# Nanobody variants against a Vibrio TusA-related sulfurtransferase

Target, a TusA-related sulfurtransferase from Vibrio: MTEIQLDLVHERCPMSLLVVKRAFKQLTLNQLLSVRLADKSSVSDILQYLSKQNAQVDCLEERETTLIKIRKQDN

Starting nanobody (numbered sequentially, not by an antibody scheme): EVQLVESGGGLVQPGGSLTLSCAASGFTSSEAFDAWYRQAPGKKRELVAGIFFDGDTHYDDSVKGRFTISRDNAKNSVYLQMNSLRAEDTAVYYCARFVVDYDDPPYDVWGQGTLVTVSS

Folding the sequences together gives this model.
Amino acid sequence: MTEIQLDLVHERCPMSLLVVKRAFKQLTLNQLLSVRLADKSSVSDILQYLSKQNAQVDCLEERETTLIKIRKQDN
Amino acid sequence: EVQLVESGGGLVQPGGSLTLSCAASGFTSSEAFDAWYRQAPGKKRELVAGIFFDGDTHYDDSVKGRFTISRDNAKNSVYLQMNSLRAEDTAVYYCARFVVDYDDPPYDVWGQGTLVTVSS
């Protein structure tokens, strides 16, 4: 299982969501996508986007950041 | 080199309509977010509407139901249909393209702006 890590702590929407959309489009079933964010609006928008996708999503809240771990689901 | 050129701005009465066009030139990635921003005098530039490469759209609450963003990929153009215009819509409107490139850092490109004035 290969892990792809995106550090988006300094990004805001629309750029943060755009980066995640591109990464998810390229994500394979053998890969885990990990995204670190600081902007709460970006977290909300990204989670909303992912809820519409065939994906397993785990979210870890930290003091200043949020870590979102994403896997594409089979079919 | 990517360039964005806006057109379609002008003077219109309240309740009227305008269509803004944004023509993109140069080679670009297909994985972009195309957007219209506006800036009224004394205010910060704000996102009005946007369309992601996958077709998802976003609208500011103040324009929902009145404005429609669309994209024609064959013409490499983005449009903003503005209906039921109000005085508060008066601003310089900017086309922007936010790009994620596989080998390069993310970047954005902006047009020079087109003025929309809504006045009696």

All structures and binding outcomes here are computed predictions, not measurements.

## 1. F52D

Is binding to the target enhanced by the F52D variant?

Prediction: No, it is diminished. In the starting design, the binder's Phe52, in CDR2, rests against the target's Leu17, Leu18 and Lys21. With aspartate there, no reliable binding pose emerges, probably because a short, charged side chain cannot cover two leucines. The starting design remains the running best.

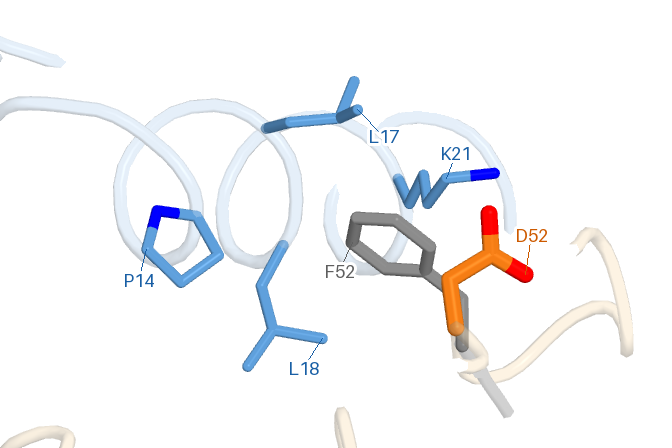
F52D laid onto the earlier pose near target Leu17, Leu18 and Lys21, with the old side chain gray, the new one orange and target residues blue. Only one of the repeated predictions is pictured each time, with dashes for its possible hydrogen bonds; the description keeps to bonds found in a majority of the models.

## 2. E31D

Consider E31D. Does it raise, lower, or preserve binding to the target?

Prediction: It raises binding. Like the glutamate before it, the binder's Asp31 in CDR1 lies against the target's Arg22 and forms salt bridges with Arg22 and Lys25. The binder's Phe53 also gains contact with Lys25. The shorter acid may let the loops settle closer while keeping the charges paired. This variant becomes the running best.

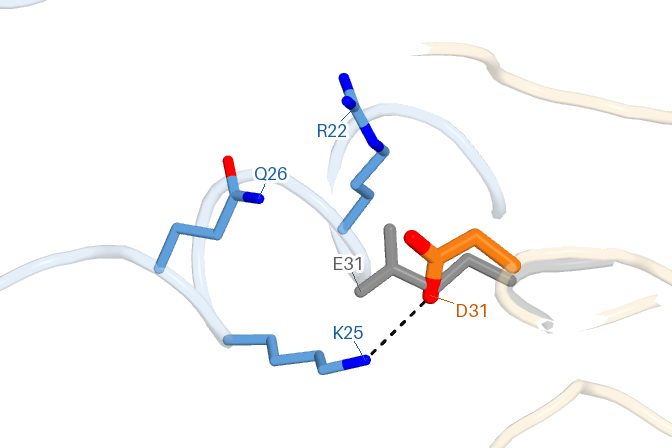
E31D with target Arg22, Lys25 and Gln26.

## 3. D31K+Y102M

How does D31K+Y102M change affinity for the target?

Prediction: It probably lowers affinity sharply. The binder's Asp31 pairs with the target's Arg22 and Lys25, whereas its Tyr102, in CDR3, only grazes Arg22. The variant has no dependable pose. A lysine facing two positive residues is the likelier cause, though neither replacement is tested alone. Both are dropped.

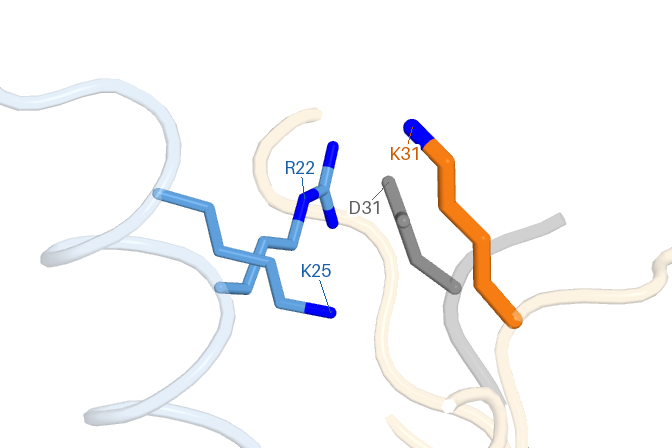
D31K with target Arg22 and Lys25.

## 4. A32Y

I would appreciate your view: does A32Y make the binder stick better to the target?

Prediction: No, binding stays roughly where it was. The binder's Ala32, in CDR1, only brushes the target's Leu18, and tyrosine does no more. The ring seems to be accommodated without adding useful contact, so the running best keeps alanine.

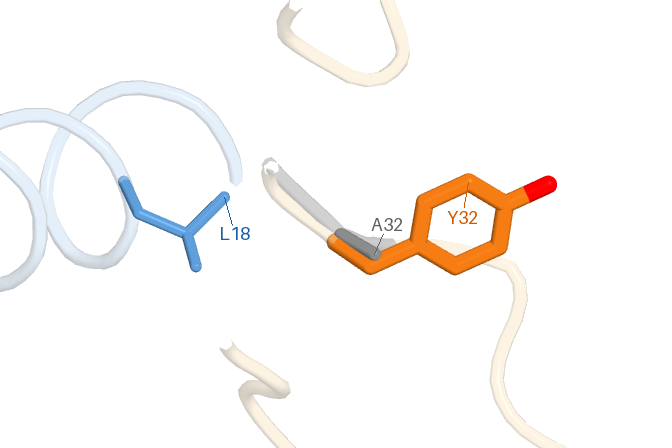
A32Y with target Leu18.

## 5. F52H

Where does the F52H variant stand relative to the running best in binding the target?

Prediction: Far behind it. Histidine still reaches the target's Leu17 and Lys21 but loses Leu18, and the binder's neighboring Phe53 loses contact with the target's Arg22. A smaller, more polar ring appears to fit this nonpolar patch poorly and to unsettle the next residue too. Phe52 stays.

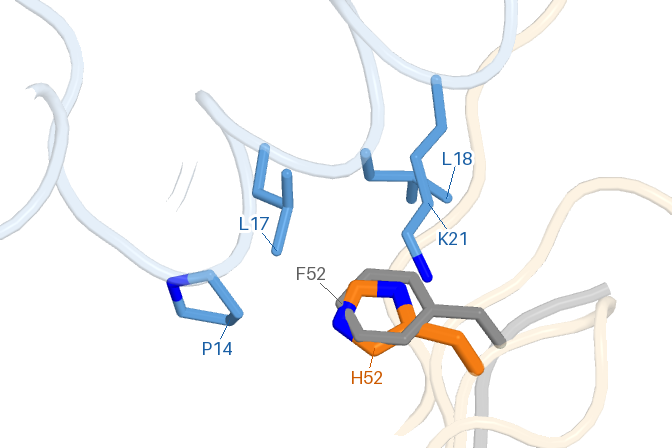
F52H with target Pro14, Leu17, Leu18 and Lys21.

## 6. T57L

Is binding to the target enhanced by the T57L variant?

Prediction: No, it is essentially unaltered. Neither threonine nor leucine at this CDR2 position makes lasting contact with the target. A backbone hydrogen bond appears elsewhere, from the binder's Asp101 to the target's Arg22, without a clear predicted benefit. The replacement is not kept.

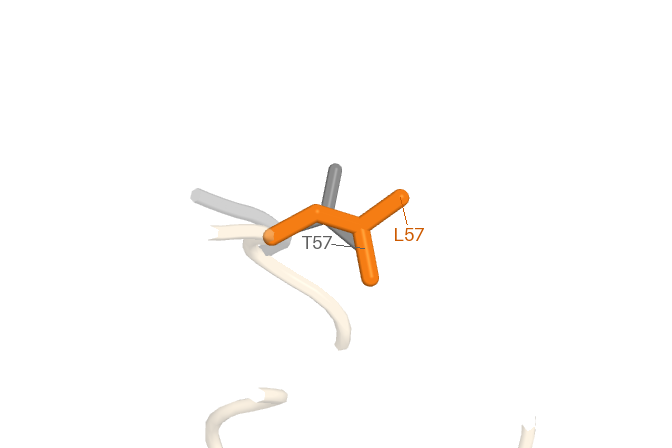
T57L, with no target residue near enough to be drawn.

## 7. F53D

Consider F53D. Does it raise, lower, or preserve binding?

Prediction: It lowers binding greatly. The binder's Phe53, in CDR2, lies across the target's Leu18, Lys21, Arg22 and Lys25, and the aspartate variant cannot be placed with confidence. An acid might look well suited to such positive neighbors, but lysine and arginine also have long hydrocarbon stems. The ring probably covers those stems and the leucine, which aspartate cannot do. Phe53 stays.

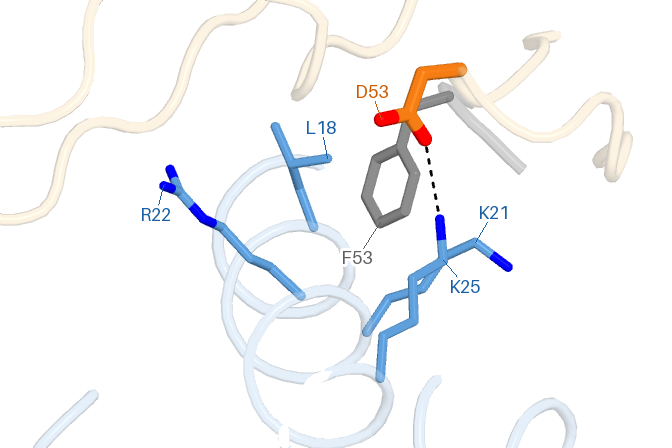
F53D with target Leu18, Lys21, Arg22 and Lys25.

## 8. D31S+F33I

How does D31S+F33I change affinity for the target?

Prediction: It probably lowers it. In the running best, CDR1 meets the target's Arg22 and Lys25 through Asp31, and the target's Pro14 and Leu18 through Phe33. The variant is modeled in a different pose. Its Ser31 touches the target's Gln56 and hydrogen-bonds to the backbone of Val57. Its Ile33 sits against the target's Asp58, Cys59 and Leu60, with a backbone hydrogen bond to Asp58.

Losing both a charge and a ring may leave too little to hold CDR1 at the original site, although the two effects cannot be separated. Neither replacement is kept.

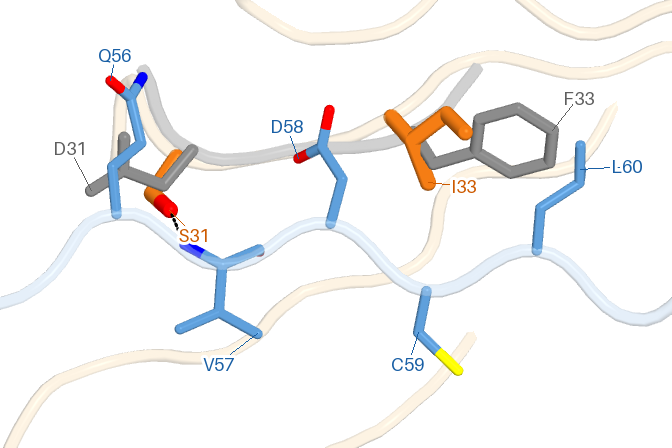
D31S+F33I, with the old binder laid onto the new pose beside target Gln56, Val57, Asp58, Cys59 and Leu60.

## 9. F52V

In your view, does F52V make the binder stick better to the target?

Prediction: No, it makes binding much worse. The binder's Phe52 spans the target's Leu17, Leu18 and Lys21, while valine yields no convincing pose. Nonpolar character alone seems insufficient, since valine lacks the reach and flat face of the ring. The running best is unchanged.

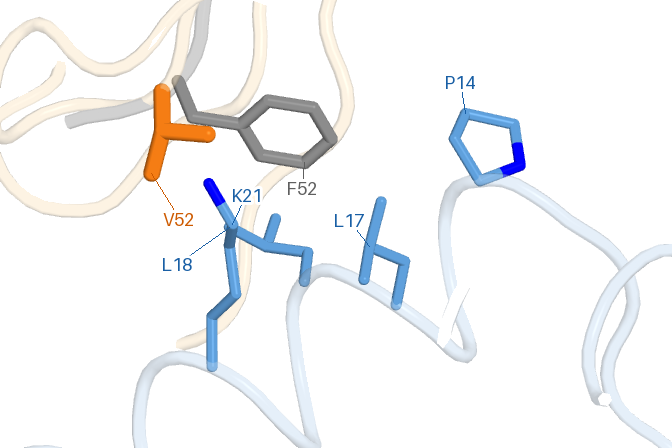
F52V with target Pro14, Leu17, Leu18 and Lys21.

## 10. F53W

Would you please tell me where F53W stands relative to the running best in binding the target?

Prediction: Far behind it. Phenylalanine fits among the target's Leu18, Lys21, Arg22 and Lys25, but with tryptophan the binder finds no reliable placement. The larger ring system may be too bulky. Together with F53D, this suggests that the site selects for both shape and nonpolar character. Phe53 is retained.

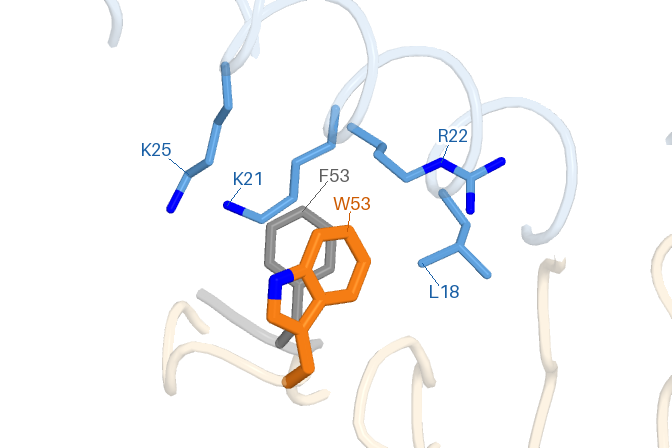
F53W with target Leu18, Lys21, Arg22 and Lys25.

## 11. F52D with Asp31 in place

Is binding enhanced by F52D now that the running best carries E31D?

Prediction: No, it is greatly diminished. Removing the ring that meets the target's Leu17, Leu18 and Lys21 again leaves no trustworthy pose. The binder's Asp31 apparently cannot make up for a charge placed against the leucines, and the replacement is discarded.

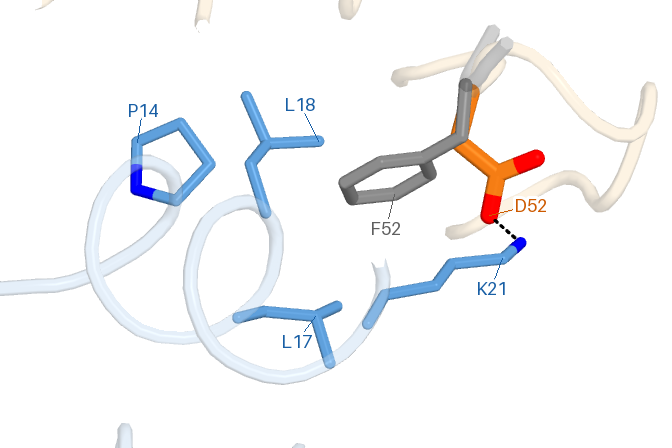
F52D with target Pro14, Leu17, Leu18 and Lys21.

## 12. P106K

Consider P106K. Does it raise, lower, or preserve binding to the target?

Prediction: It raises binding. The binder's Pro106, in CDR3, contacts only the target's Met15. Lysine keeps that contact, extends to the target's Val19 and Glu11, and forms a salt bridge with Glu11, a loop residue. Its long stem plausibly suits the nonpolar pair while its charged tip meets the acid. P106K joins E31D in the running best.

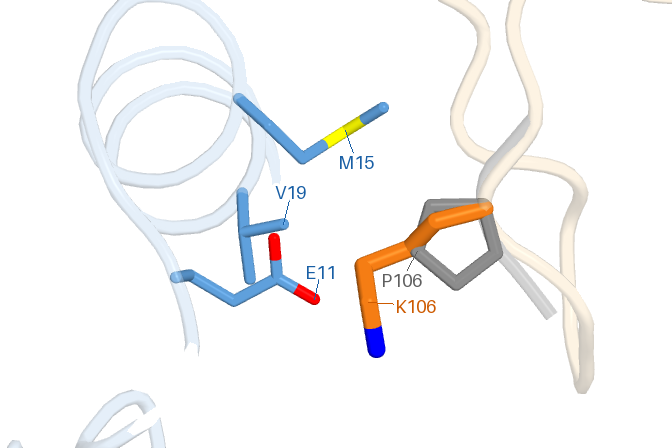
P106K with target Glu11, Met15 and Val19.

## 13. D31G

How does D31G change affinity for the target?

Prediction: It probably lowers affinity by a wide margin. Glycine removes the side chain that bridges to the target's Arg22 and Lys25, and the pose becomes uncertain. Added loop flexibility may contribute, but every variant lacking an acid at binder position 31 fares worse, which points to the charge pairing. Asp31 stays.

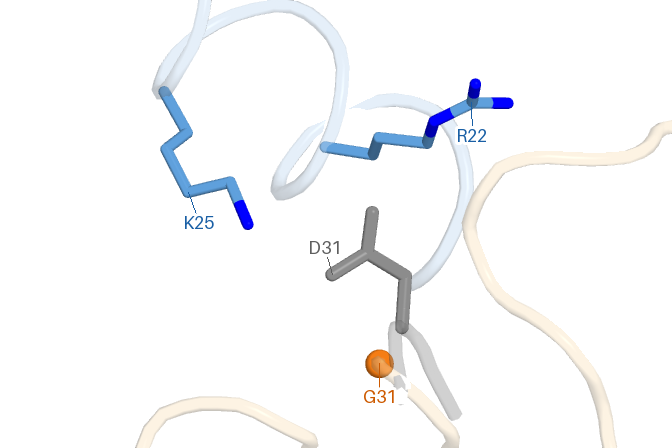
D31G laid onto the earlier pose, with target Arg22 and Lys25.

## 14. H58R+P105H

I would welcome your view: does H58R+P105H make the binder stick better to the target?

Prediction: Yes, it improves binding. Neither His58 in the binder's CDR2 nor Pro105 in its CDR3 has a persistent target contact. In the variant, Arg58 just skims the target's Leu17, and His105 still makes no lasting contact. The binder's Asp56 now nestles against the target's Lys21, already its salt-bridge partner.

These small shifts do not clearly explain the gain, and neither replacement can be credited alone. Both enter the running best.

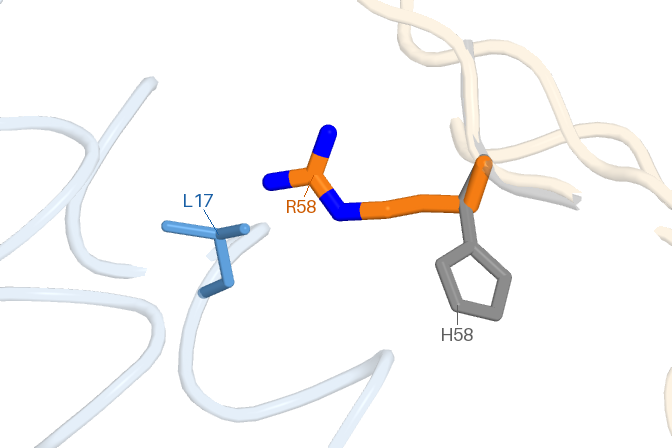
H58R with target Leu17.

## 15. D101E

Where does the D101E variant stand relative to the running best in binding the target?

Prediction: About level with it. The binder's Asp101, in CDR3, hydrogen-bonds to the target's Arg22 through its backbone, and glutamate does the same. A backbone contact presumably depends little on side-chain length. The running best keeps Asp101.

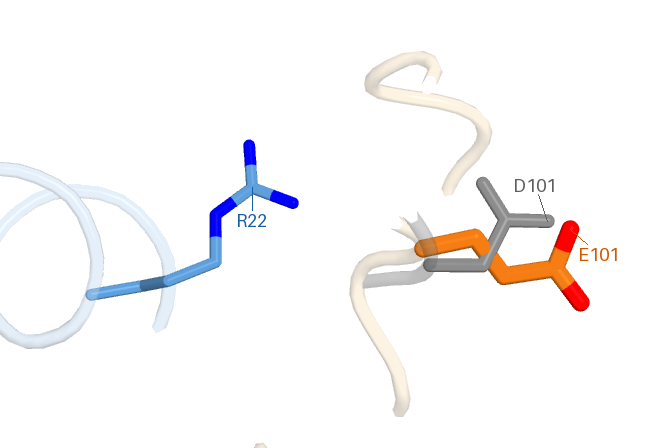
D101E with target Arg22.

## 16. D56K

Is binding to the target enhanced by the D56K variant?

Prediction: No, it is severely diminished. The binder's Asp56, in CDR2, lies against the target's Lys21 and forms a salt bridge with it. With lysine there, no credible pose is found, probably because attraction turns into repulsion. Asp56 stays.

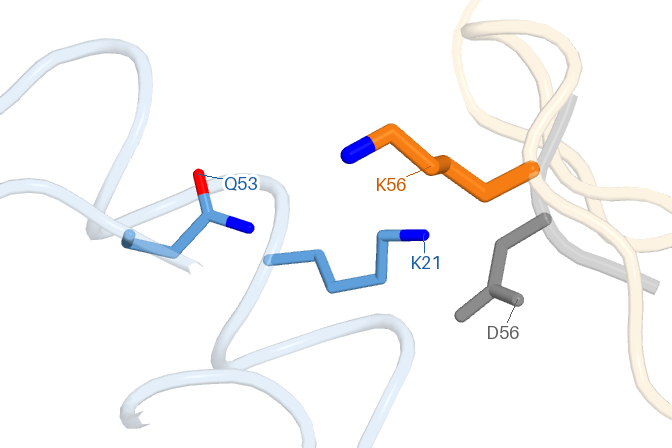
D56K with target Lys21 and Gln53.

## What does this target want from a binder?

The overall best design carries E31D+H58R+P105H+P106K and is predicted to bind far better than the starting nanobody.

Final sequence: EVQLVESGGGLVQPGGSLTLSCAASGFTSSDAFDAWYRQAPGKKRELVAGIFFDGDTRYDDSVKGRFTISRDNAKNSVYLQMNSLRAEDTAVYYCARFVVDYDDHKYDVWGQGTLVTVSS

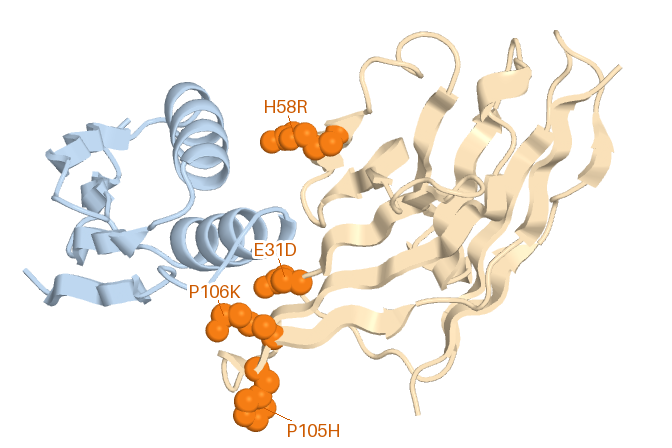
The whole final complex, with the target pale blue, the binder pale orange and the side chains that differ from the start as orange spheres.

The predictions favor a nonpolar center on the target's helical surface. The binder's Phe33, Phe52 and Phe53 gather around the target's Leu18, and phenylalanine is preferred to every alternative tried at positions 52 and 53. The binder's Phe98 covers the target's Pro14 and Met15, and its Val100 meets Leu18, Val19 and Arg22, although neither binder position is varied.

Around that center, the predictions favor complementary charges. In the final model, the binder's Asp31 pairs with the target's Lys25 and rests against Arg22, whose salt bridge now comes from the binder's Asp104. The binder's Asp54 and Asp56 pair with the target's Lys21, and its Lys106 reaches the target's Glu11. Aspartate is preferred to glutamate at position 31. The binder's Arg58 and His105 are favored as a pair, for unclear reasons, while the replacements tried at 32, 57 and 101 make little predicted difference.

The predictions argue against removing the acid at binder position 31, placing positive charge opposite the target's Lys21, Arg22 and Lys25, putting smaller or more polar side chains at 52 or 53, and enlarging the ring at 53.